Q: The target is a helix-turn-helix DNA binding domain protein: MTAPKDATPLGEARDWLRERVDDGETCPCCGQFAKVYKRRITANIAAVLVRMWRTAGRDWAYLPALRSAGQDEVIARHWELIEPMPDVEREDGSKRVGYWRLTDVGEAFVRNQTRIPVHARIYNGRMLGYAGEATTNIVESLGHRFDYSELMSA

The starting minibinder is: RKWVKELDDLLEDDGEPQPWEHRLFELPNQKKFAEAIAHLRAVLAGMDATPEDAALFERLIAVVRRAARENAEEERRENQ

A: All structures here are modelled, and every verdict on binding is a prediction drawn from the modelled interface, not a measurement.

Q: The first step is Glu16Tyr, in a binder loop. What happens?

A: It is a large predicted loss. Glu16 forms a salt bridge with the target's Arg77 and a hydrogen bond with its His78, despite lying near the like-charged Asp72. Tyrosine is bulky and neutral, which may suit this site poorly, but the variant has no reliable placement to inspect.

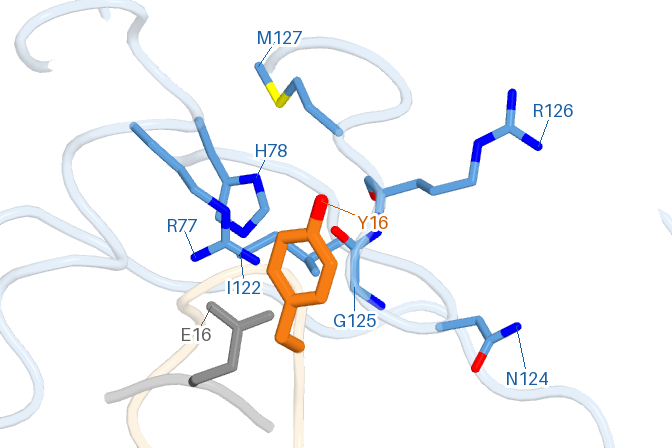
Glu16Tyr overlaid on the parent's pose near target Arg77 and His78, with the old side chain gray, the new one orange and target residues blue. Here and below, any dashes link polar atoms that lie close in one sampled model; a bond that most other predictions lack is treated as absent in the text.

Q: And Glu26Arg, in the binder's second helix?

A: Computed binding drops sharply. Glu26 rests against the target's Phe33, and with arginine the model cannot settle on a complex. That packing alone does not explain such sensitivity.

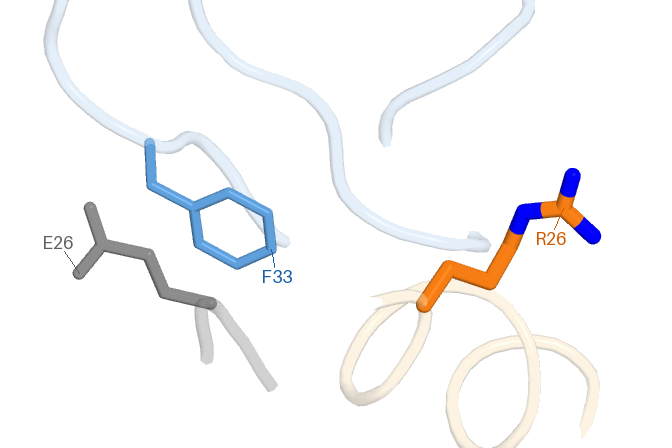
Glu26Arg overlaid on the parent's pose beside target Phe33.

Q: What about Asp14Met together with Leu60Met?

A: The pair ranks better and becomes the parent. Loop position 14 only grazes the target's Arg39 before and after, while position 60, in the fourth helix, makes no consistent contact. Binder Glu21 now packs against target Tyr37, and binder His22 loses a hydrogen bond to it. These shifts do not clearly explain the gain, and neither edit can be credited alone.

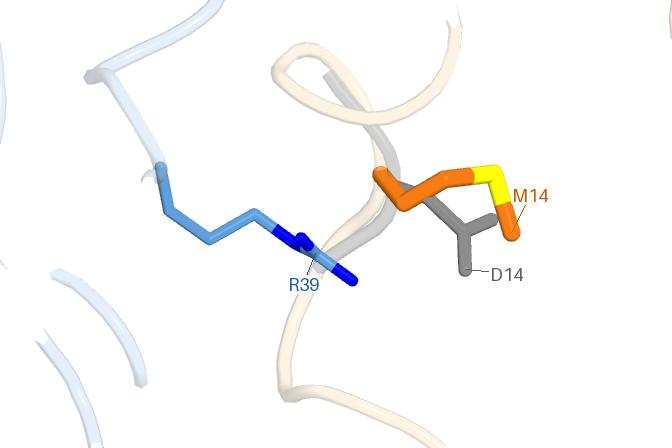
Asp14Met beside target Arg39.

Q: Next is Glu21Lys, in the second helix.

A: Predicted binding is much weaker. Glu21 packs on the target's Tyr37 and pairs with its Arg39. Lysine gives up both and puts a positive charge beside that arginine, so repulsion probably contributes. Binder Pro17 also loses touch with target Ile122.

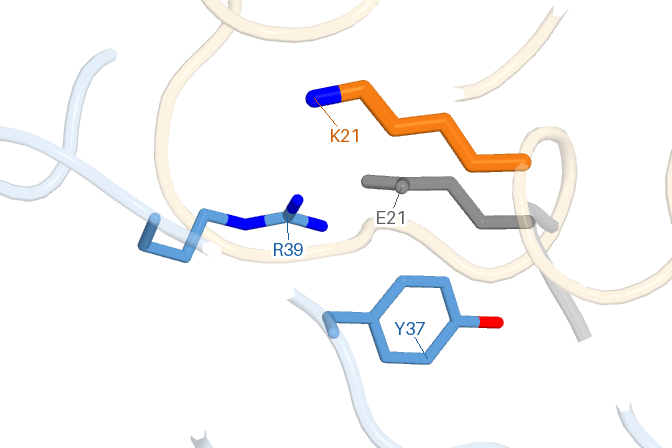
Glu21Lys with target Tyr37 and Arg39.

Q: How does Glu26Leu fare?

A: The calculation strongly disfavors it. Leucine might seem a natural partner for the target's Phe33, yet no dependable pose emerges. Since a positive and a nonpolar replacement both fare badly, glutamate may contribute something beyond its packing.

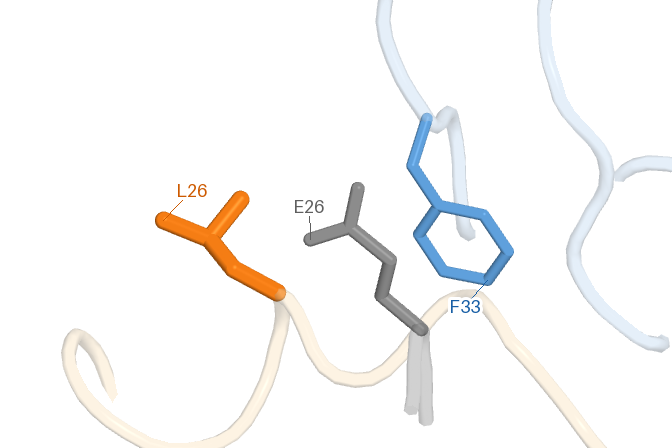
Glu26Leu overlaid on the parent's pose next to target Phe33.

Q: Suppose Glu16Arg comes with Asn29Met, in the second helix?

A: That ranks worse. Arg16 forms a salt bridge with the target's Asp72 but gives up the links to Arg77 and His78. Met29 packs on target Asp23, whereas Asn29 lies against Phe33, and binder His22 stops packing on that ring too. The new charge pair apparently fails to compensate, though either edit could be responsible.

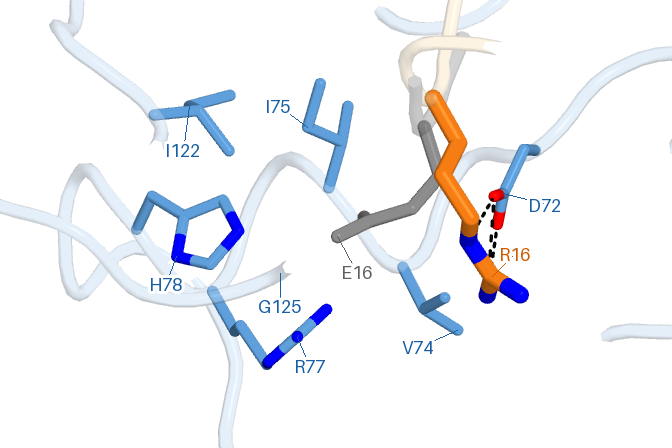
Glu16Arg among target Asp72, Arg77 and His78.

Q: And Glu12Gln, in the first helix, with Glu16Ala?

A: Computed binding goes down. Gln12 keeps the backbone hydrogen bonding and packing with target Arg40 and the hydrogen bond to His119, but cannot keep the Arg40 salt bridge. Ala16 retains only packing on target Asp72. Removing acids that face arginines is a plausible cause, with each edit's share unknown.

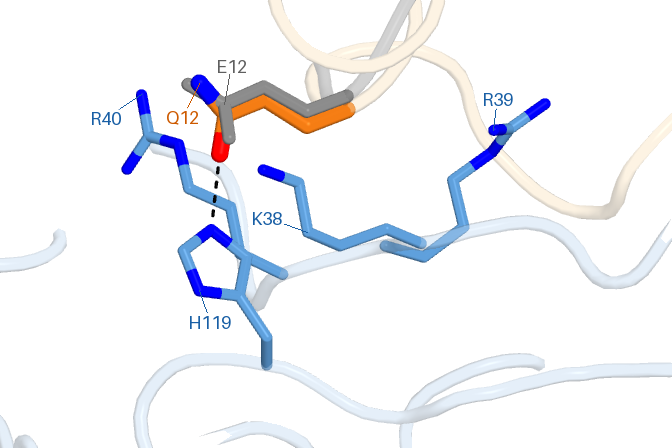
Glu12Gln near target Arg40 and His119.

Q: What comes of Pro17Ala, in the loop, plus Glu26Phe?

A: A large predicted loss follows, with no trustworthy pose. In the parent, Pro17 nestles against the target's Tyr37, Arg39 and Ile122, and Glu26 against its Phe33. Alanine offers less surface and a more flexible backbone, but the other replacements at 26 suggest that Phe26 alone could account for the result.

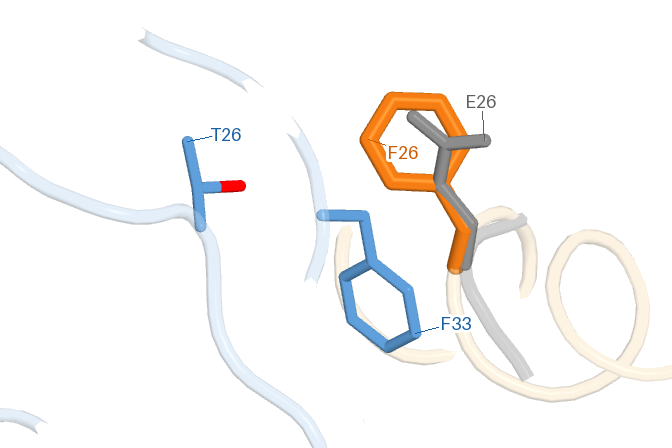
Glu26Phe overlaid on the parent's pose near target Thr26 and Phe33.

Q: What about Glu21Phe with Phe25Met, both in the second helix?

A: Predicted binding is about unchanged, and the parent stays. Phe21 packs on target Tyr37 without the Arg39 salt bridge. Met25 keeps Phe25's contacts with target Phe33 and Lys35, but not Tyr37. Binder Asp8 now pairs with Arg39, so the aromatic contact and the charge pair may simply have changed hands.

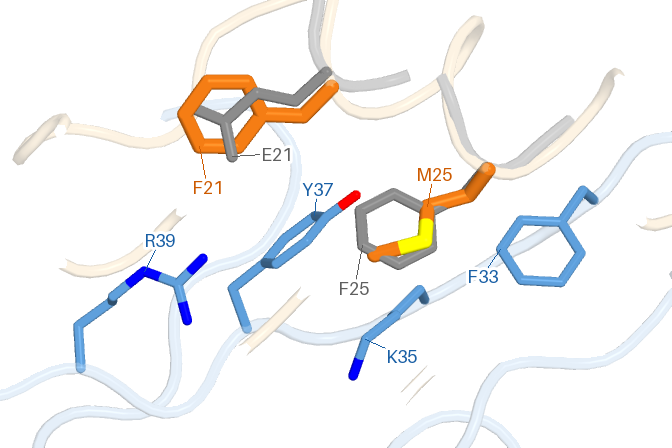
Glu21Phe and Phe25Met near target Phe33, Lys35, Tyr37 and Arg39, with the old binder overlaid on the new pose.

Q: Then Pro28Ala, also in the second helix?

A: The calculation favors it, and it is carried forward. Neither residue holds a steady contact with the target. Binder His22 trades a backbone hydrogen bond to target Tyr37 for one from its side chain, and Glu21 stops packing there. Alanine generally suits helices better than proline, so the benefit may lie in the binder's own shape.

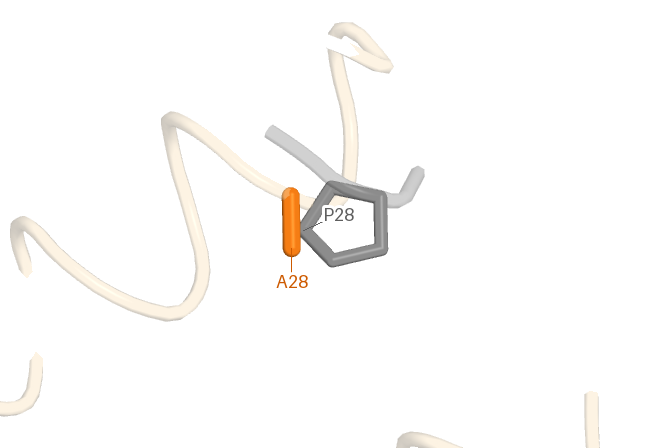
Pro28Ala, with no target residue close enough to draw.

Q: What does Glu16Asp do?

A: It ranks about level and is not kept. The shorter acid preserves the salt bridge to target Arg77 and the hydrogen bond to His78, while a backbone hydrogen bond replaces packing on Asp72. Charge seems to matter more here than exact length.

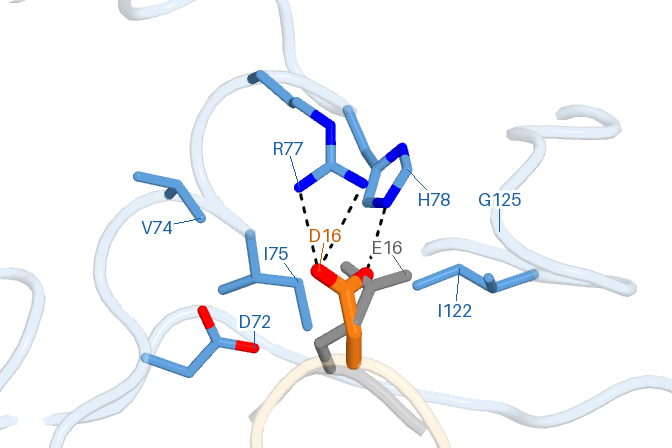
Glu16Asp with target Asp72, Arg77 and His78.

Q: And Asp8Lys, in the first helix?

A: Predicted binding is stronger, making this the new parent. Asp8 pairs with the target's Lys35, whereas Lys8 reaches its Asp23. Binder Gln18 gains a hydrogen bond to target Asp72 and Glu21 packs on Tyr37 again, although Glu12 loses its salt bridge to target Arg40. The acidic partner may anchor this helix more favorably.

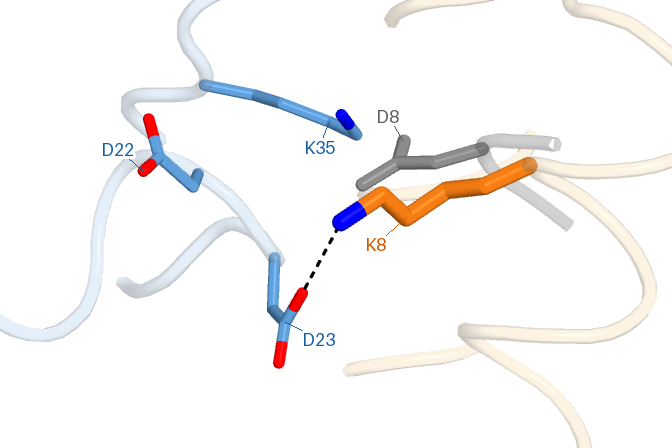
Asp8Lys near target Asp22, Asp23 and Lys35.

Q: How about Leu11Met, in the same helix?

A: Computed binding hardly moves, so Leu11 stays. Both hydrophobic side chains merely brush the target's Arg39, which fits the indifference.

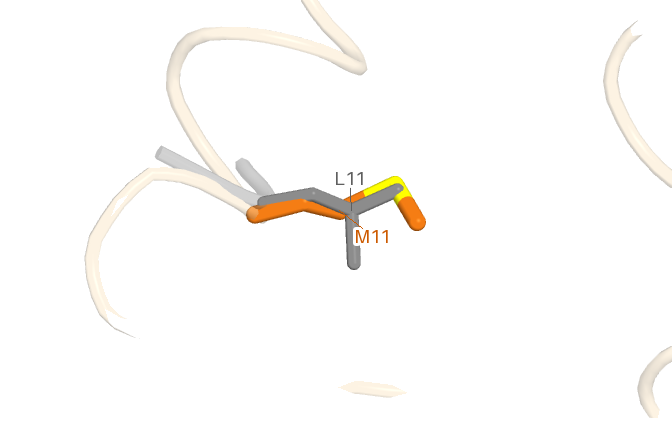
Leu11Met, with no target residue near enough to show.

Q: What follows from Asp13Asn and Met14Leu, in the loop?

A: The variant ranks far worse and cannot be placed with confidence. In the parent, Asp13 pairs with target Arg40 and packs on Thr42, while Met14's backbone hydrogen-bonds to Arg39. Neutral asparagine cannot form a salt bridge, and branched leucine might disturb the loop, but their effects cannot be separated.

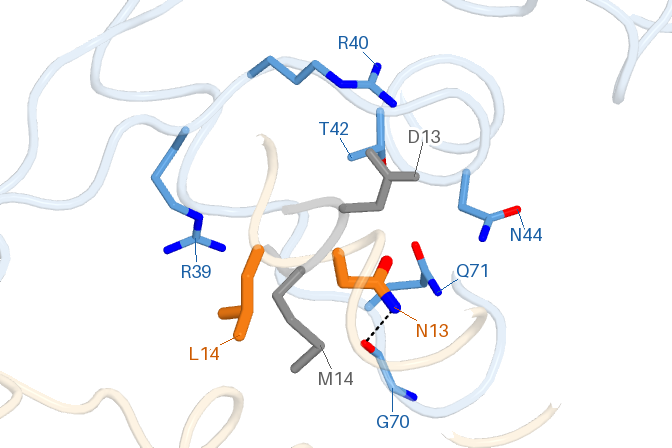
Asp13Asn and Met14Leu near target Arg39, Arg40 and Thr42.

Q: And Glu21Leu?

A: Predicted binding falls steeply, leaving no convincing pose. Leucine cannot reproduce Glu21's salt bridge to target Arg39. Phenylalanine here is tolerated alongside Met25, but in that model binder Asp8 takes over the pairing, and this parent has lysine at 8. Leaving Arg39 without an acidic partner may be the problem.

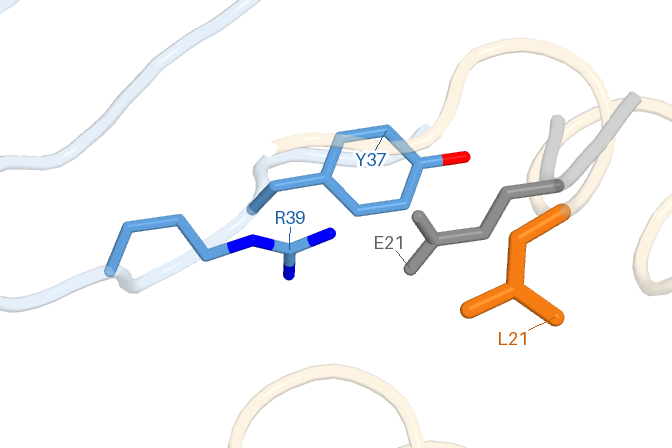
Glu21Leu overlaid on the parent's pose by target Tyr37 and Arg39.

Q: What about Lys8His with Glu16Tyr?

A: This is heavily disfavored by the calculation, and the placement is uncertain. Mostly neutral histidine is a poor stand-in for Lys8 opposite target Asp23, and tyrosine removes the acid facing Arg77 and His78. Glu16Tyr is already a large predicted loss alone, so histidine's own effect is unclear.

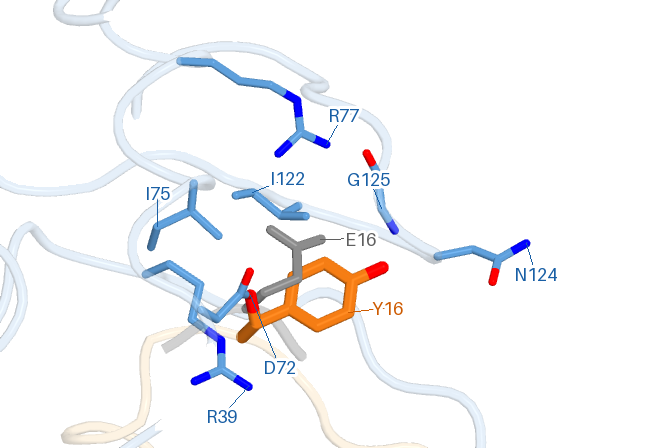
Glu16Tyr near target Asp72, Arg77 and Ile122.

Q: Which design comes out best?

A: The one carrying Asp8Lys, Asp14Met, Pro28Ala and Leu60Met ranks far better than the start, with a confidently predicted interface: RKWVKELKDLLEDMGEPQPWEHRLFELANQKKFAEAIAHLRAVLAGMDATPEDAALFERMIAVVRRAARENAEEERRENQ

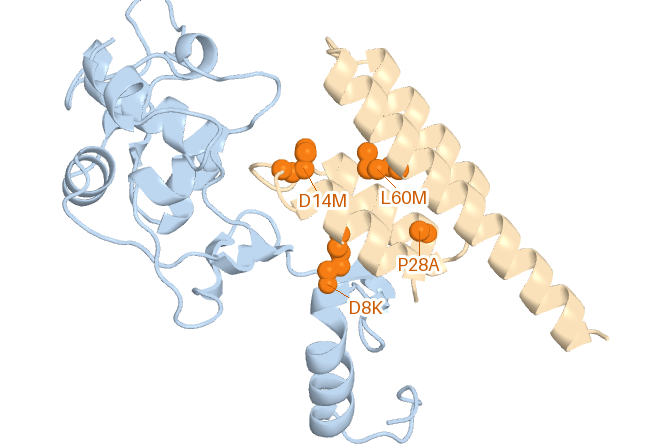
The final complex, with the target pale blue, the binder pale orange and side chains that differ from the start as orange spheres.

Q: What does this target want from a binder?

A: The predictions favor acids facing its arginines: binder Glu16 or Asp16 at Arg77 and His78, Glu21 at Arg39, and probably Asp13 at Arg40. They also favor Lys8 opposite target Asp23 and alanine over proline at binder position 28. Met14 and Met60 are supported only as a pair.

The modelled packing comes from binder Pro17 against target Tyr37, Arg39 and Ile122, and from binder His22, Phe25, Glu26 and Asn29 around target Phe33. Of these, only position 26 is changed in isolation, and glutamate is preferred there.

The calculations argue against tyrosine at binder position 16, lysine or leucine at 21, and arginine or leucine at 26. More broadly, they discourage removing an acid that faces a target arginine unless another acid can take its place.